# Nanobody side chains at the surface of a Butyrivibrio thioesterase

The target is a YbgC/YbaW family acyl-CoA thioester hydrolase from Butyrivibrio.

Target sequence: MYNYERQVKYYETDKMGVVHHSNYIRWFEEARVEFMRDNDISYRHMEEEGIQIPVVSVSCKYKSPAKFDDDVIVKTWIKKFNGIIIELAYEVVDKNDGQIRVTGESSHCFVDDKTFKPINLKREREDLYNRFEKAAEE

Starting nanobody, numbered sequentially along the chain: EVQLQESGGGLVQAGGSLRLSCAASGSTDGIIVEGWYRQAPGKQREVVAVIIRGIGTKYVDSVKGRFTISRDNAKNTVYLQMNSLKPEDTAVYYCNVWFLGVDLWEEWGKGTLVTVSS

Predicted starting complex, target first:
Amino acid sequence: MYNYERQVKYYETDKMGVVHHSNYIRWFEEARVEFMRDNDISYRHMEEEGIQIPVVSVSCKYKSPAKFDDDVIVKTWIKKFNGIIIELAYEVVDKNDGQIRVTGESSHCFVDDKTFKPINLKREREDLYNRFEKAAEE
Amino acid sequence: EVQLQESGGGLVQAGGSLRLSCAASGSTDGIIVEGWYRQAPGKQREVVAVIIRGIGTKYVDSVKGRFTISRDNAKNTVYLQMNSLKPEDTAVYYCNVWFLGVDLWEEWGKGTLVTVSS
Repeated sequence: MYNYERQVKYYETDKMGVVHHSNYIRWFEEARVEFMRDNDISYRHMEEEGIQIPVVSVSCKYKSPAKFDDDVIVKTWIKKFNGIIIELAYEVVDKNDGQIRVTGESSHCFVDDKTFKPINLKREREDLYNRFEKAAEE
Repeated sequence: EVQLQESGGGLVQAGGSLRLSCAASGSTDGIIVEGWYRQAPGKQREVVAVIIRGIGTKYVDSVKGRFTISRDNAKNTVYLQMNSLKPEDTAVYYCNVWFLGVDLWEEWGKGTLVTVSS
């Protein structure tokens, strides 16, 4: 699990000071990028290895609103990994009292950047498979 | 089960154009990569153009600026518009789709021949 801290910005809110629902997906991406860096599976490293990681799907469930100037924590962890797909889970909470703002998920696959074919990391890149499997252990 | 039907191949003079179509019958849920490959006589099958969900379109360098891949979701059809055709574009063109379910699996069309005369 990785905790990404950020402050809600004015431009992320509507005129009532409430975070527009679309911004949570962007916060998921920010948290995902930092999670990957922290676990030696950074997007940069994967690109150097000739692998792209497209988003297959993303979803949000809205529990309570975050507002301008709130401090939030975006918690990120691997929900499922089998070498073909990685599913990430997200939980956005208020930093002060832990109140849940949003829960979410995203799924991703691995694609070779030269052949553009999907990759089974377990069969084709066991070294990277092991890094992701270690990152999923908590 | 998904079946892929290519159409639009044929004989064309160099500099000409063709439009290939790949119609999918059945469910297209779970598609992550779809597009076109080609195989020239005596050569291995190579990628031409694909649509990668979450990224967009990709082309092999030799067709950039000449070929355009697109999708009509209502018809479940992928197109390859081929302009400024060259004799070296002569090949059997195959539609290919990759699905993500419990495992990865792919489907291929039967292929359509494109012949570019000089």

All structures and binding effects described here come from computation, not measurement.

## CDR2 and CDR1

In round 1, binding to the target under K58M is predicted to be impaired. The binder's Lys58, in CDR2, rests against target Phe116, and methionine does the same. The replacement removes a charge and finds no new partner, though the contacts do not explain the decline. Lysine stays.

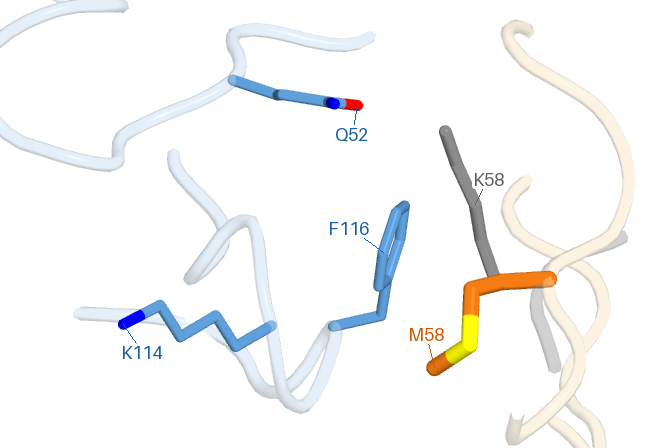
K58M beside target Gln52, Lys114 and Phe116, with the old side chain gray, the new one orange and target residues blue. Dashes in these pictures mark polar contacts in a single prediction; only those that persist from model to model count as bonds in the text.

In round 2, variant I32R behaves in the model as a compromised binder. Ile32 in CDR1 sits against target Cys109 and Pro118, whereas arginine leaves both and only grazes target Val56. Neighboring contacts shift too, with the binder's Leu100 taking over the vacated pair. A long, charged side chain probably suits this nonpolar patch poorly, and the starting design is kept.

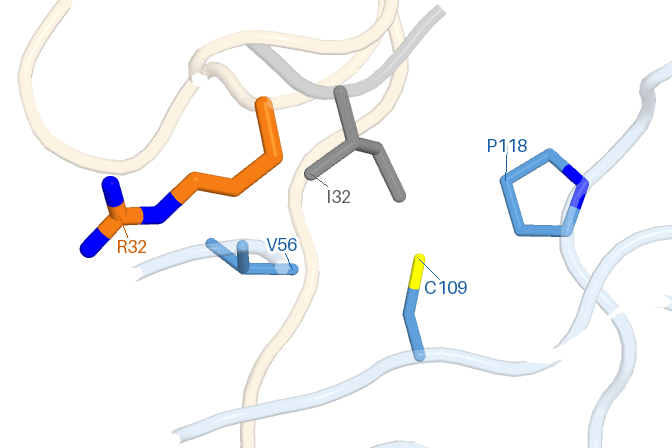
I32R with target Val56, Cys109 and Pro118.

When it comes to G56A in round 3, predicted binding gets better. Gly56 in CDR2 has no stable partner, but alanine reaches the target's Val56, on a strand. The binder's Val47, Ile52 and Arg53 gain target Thr115, Cys109 and Ile85, respectively. Meanwhile Ile52 leaves target Val111 and Phe116, and binder Ile55 leaves target Gln52. The benefit may come from the added methyl group, a stiffer loop or this wider resettling. G56A becomes the best design so far.

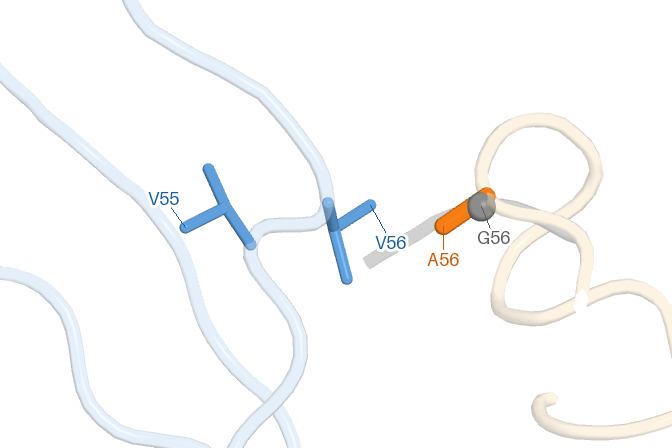
G56A near target Val55 and Val56, with the old binder laid onto the new pose.

In round 4, modelled binding under I55W is preserved. Ile55 in CDR2 now leans on target Val56, while tryptophan lies against target Val55 and hydrogen-bonds to the backbone of both valines. However, binder Ile52 loses target Cys109, and binder Arg53 loses target Ile85 and a hydrogen bond to Ser107. The gains and losses plausibly cancel, and the replacement is not kept.

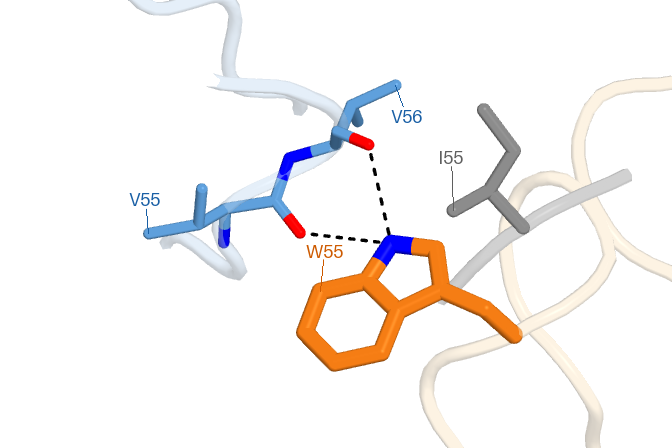
I55W with target Val55 and Val56.

In round 5, variant I32L is predicted to be an improved binder. In the G56A design, Ile32 only brushes target Ile84 and Pro118. Leucine settles against that proline, and binder Leu100 gains target Ile85, although Ile52 and Arg53 give up the same contacts as in round 4. Leucine stays nonpolar but branches farther from the backbone, which may fit this patch better. The best design so far is now G56A/I32L.

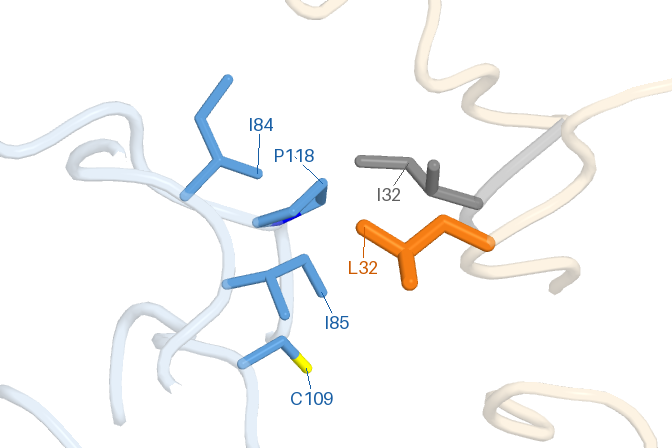
I32L among target Ile84, Ile85, Cys109 and Pro118.

## Along the target loop from Phe116 to Asn120

With L104I in round 6, computed binding gets much worse. Leu104 in CDR3 lies against target Ile84, Pro118, Ile119 and Asn120. Isoleucine keeps those partners, and the only contact lost is between binder Arg53 and target Val56, which hardly explains so large a drop. Branching next to the backbone may fit badly here. Leucine is retained.

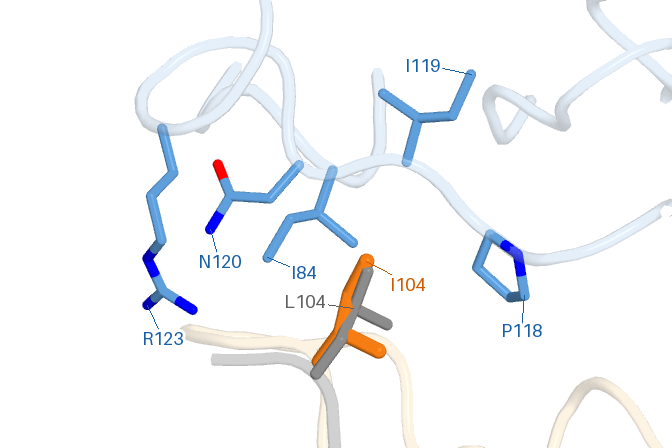
L104I with target Ile84, Pro118, Ile119 and Asn120.

In round 7, binding under K58D is expected to be impaired. In the best design so far, Lys58 hydrogen-bonds to target Gln52 as well as touching Phe116. Aspartate keeps the ring contact but not the bond, and framework Tyr37 parts from target Lys117. A short acidic side chain probably lacks the reach and makes a poor neighbor for an aromatic ring. The replacement is dropped.

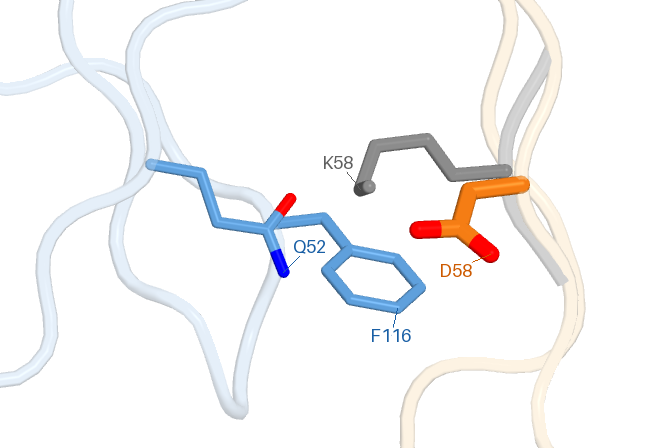
K58D beside target Gln52 and Phe116.

In round 8, variant W98F behaves in the model as the equal of the best design so far. Trp98 in CDR3 covers target Lys117 and Pro118, and so does phenylalanine. The smaller aromatic ring seems sufficient but brings no advantage, so tryptophan stays.

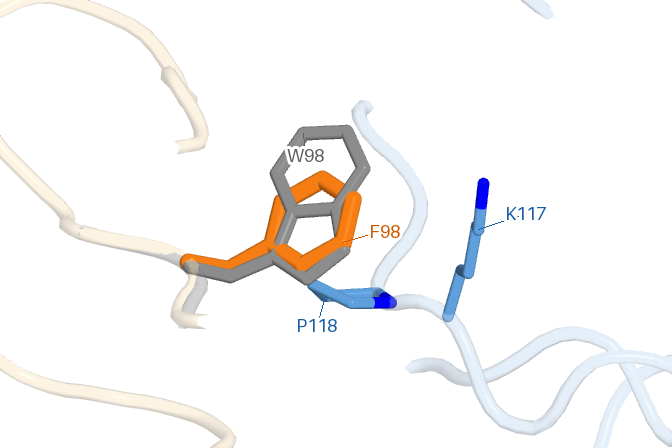
W98F with target Lys117 and Pro118.

As for V33I in round 9, predicted binding stays about where it was. Valine and isoleucine at this CDR1 position both touch target Pro118. There appears to be room for an extra carbon, but it reaches nothing new, and valine is kept.

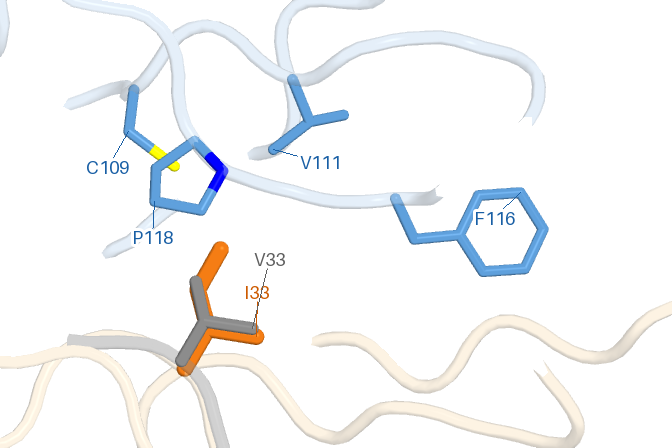
V33I near target Cys109, Val111, Phe116 and Pro118.

In round 10, modelled binding under L104Q is severely impaired. Leu104 bridges target Ile84 and the stretch from Pro118 to Asn120. With glutamine, the nanobody cannot be placed reliably on the target, so its new contacts are unknown. A polar amide is probably a poor substitute in this largely nonpolar site, and round 6 suggests that shape matters too. Leucine again stays.

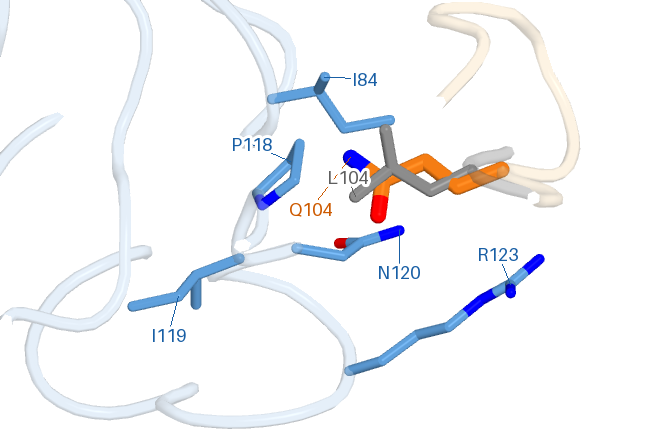
L104Q with target Ile84, Pro118, Ile119 and Asn120.

## CDR3 beside target Arg123

In round 11, variant D103T is computed to be a compromised binder. Asp103 in CDR3 hydrogen-bonds to target Asn120 and forms a salt bridge with Arg123 on a target helix. Threonine makes no lasting contact, and neighboring Leu104 loses target Ile119. A neutral hydroxyl apparently cannot stand in for the carboxylate, so aspartate remains.

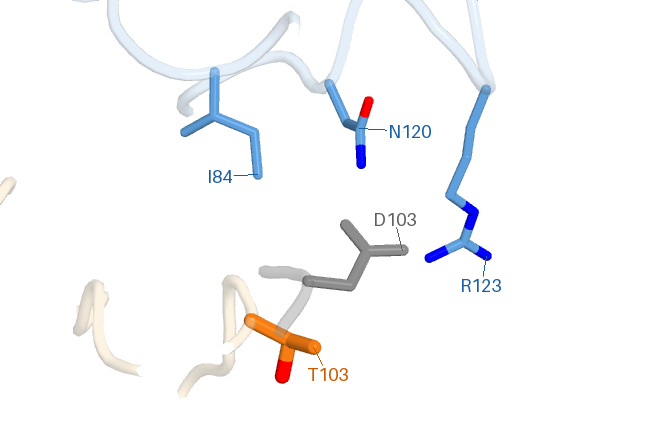
D103T near target Ile84, Asn120 and Arg123.

When it comes to D103Y in round 12, predicted binding gets worse. Tyrosine also forfeits the hydrogen bond and salt bridge without finding a stable partner, and binder Leu104 loses both Ile119 and Asn120 of the target. Since small and large neutral replacements both fall short, Asp103, which is kept, probably supplies a useful charge while steadying its neighbor.

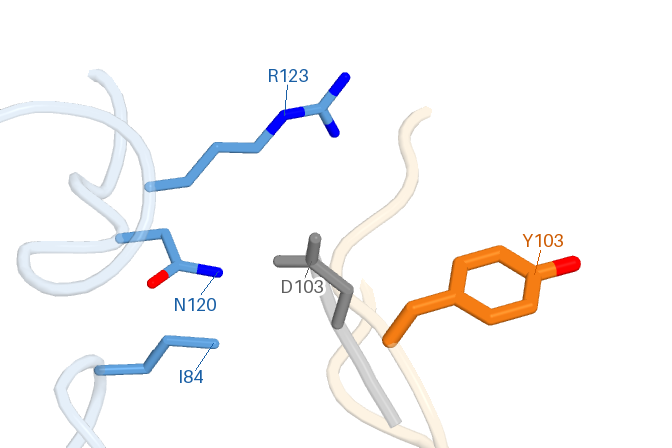
D103Y near target Ile84, Asn120 and Arg123.

## CDR2 around target Phe116

In round 13, binding under Y59D is predicted to be preserved. Tyr59 in CDR2 only skims target Phe116, as does aspartate. Binder Val60 gains a contact with that ring to no clear benefit, and tyrosine stays.

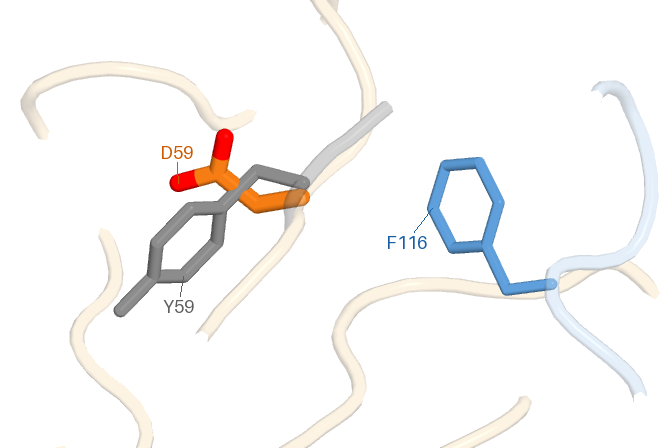
Y59D beside target Phe116.

In round 14, variant K58M behaves in the model as an improved binder. Methionine gives up lysine's hydrogen bond to target Gln52, but its flexible, nonpolar chain now lies against target Pro54 and Val111 as well as Phe116. Binder Leu32 also gains target Ile85, and binder Ile52 gains target Val56 and Cys109.

In round 1, the same replacement reaches only Phe116 and weakens predicted binding. The two backgrounds differ by G56A/I32L, which may seat the nanobody so that methionine can use the whole patch, though neither replacement can be credited alone. G56A/I32L/K58M becomes the best design so far.

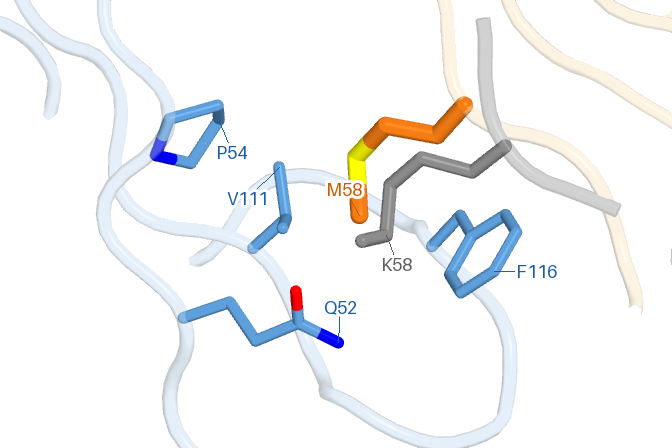
K58M with target Gln52, Pro54, Val111 and Phe116.

With Y59F in round 15, computed binding stays roughly level. Phenylalanine lacks tyrosine's hydroxyl and makes the same glancing contact with target Phe116. Binder Arg53 regains its hydrogen bond to target Ser107 without evident effect, and the replacement is not carried forward.

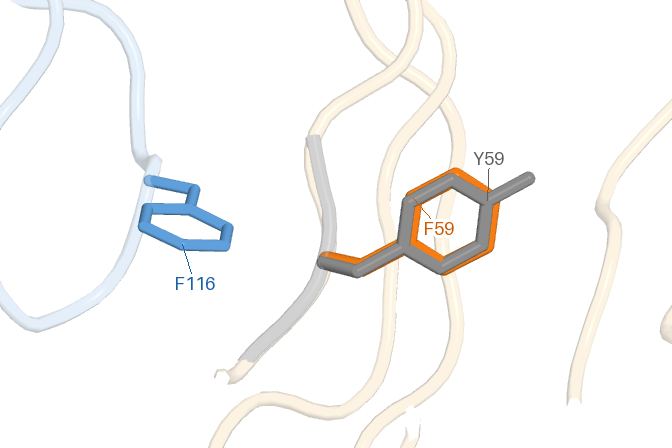
Y59F beside target Phe116.

In round 16, binding under Y59L is expected to be preserved. Leucine, like tyrosine, scarcely reaches target Phe116. Acidic, aromatic and aliphatic side chains all fare alike here, probably because the position lies at the rim of the interface. Tyrosine stays.

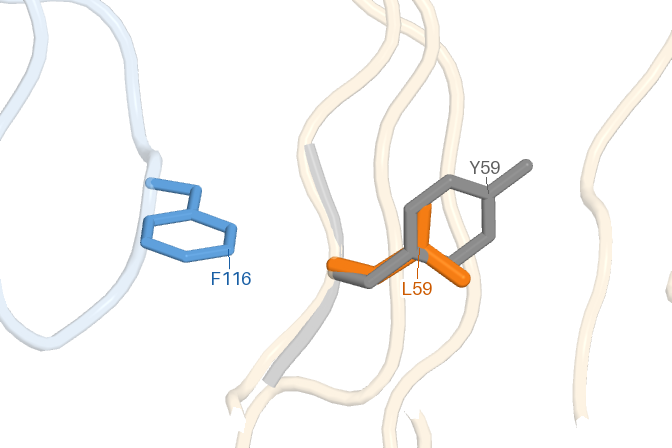
Y59L beside target Phe116.

## The interface as a whole

The best design overall is G56A/I32L/K58M. Its interface is modelled with confidence, and it is predicted to bind far better than the starting nanobody.

Final sequence: EVQLQESGGGLVQAGGSLRLSCAASGSTDGILVEGWYRQAPGKQREVVAVIIRGIATMYVDSVKGRFTISRDNAKNTVYLQMNSLKPEDTAVYYCNVWFLGVDLWEEWGKGTLVTVSS

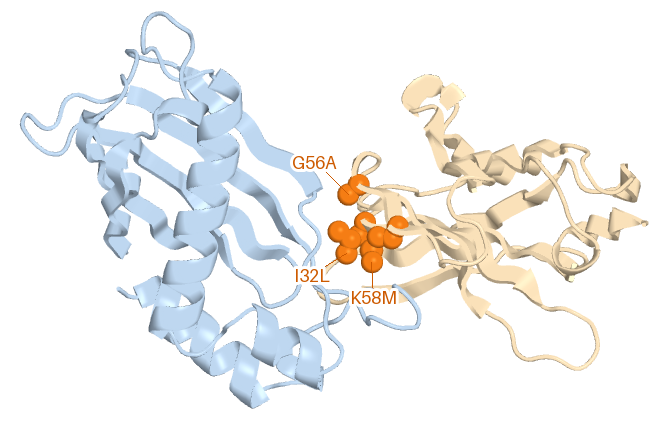
The final complex, with the target pale blue, the binder pale orange and the side chains changed by G56A/I32L/K58M as orange spheres.

The predictions favor a binder that covers the target's Phe116, Pro118 and their nonpolar neighbors with well-fitted hydrophobic side chains. Around Pro118, that means leucine at binder positions 32 and 104, valine or isoleucine at 33, and tryptophan or phenylalanine at 98. Around Phe116, binder Val47 and Val50 are best joined by methionine at 58, in a design that already has Ala56 and Leu32. Among the polar contacts, aspartate at 103 is favored opposite target Asn120 and Arg123, while framework Tyr37, never varied, hydrogen-bonds to the backbone of target Thr115.

The predictions argue against arginine at 32, aspartate at 58, loss of the carboxylate at 103 and, most strongly, isoleucine or glutamine at 104. Tryptophan at 55 and the replacements tried at 59 are tolerated but bring no expected gain.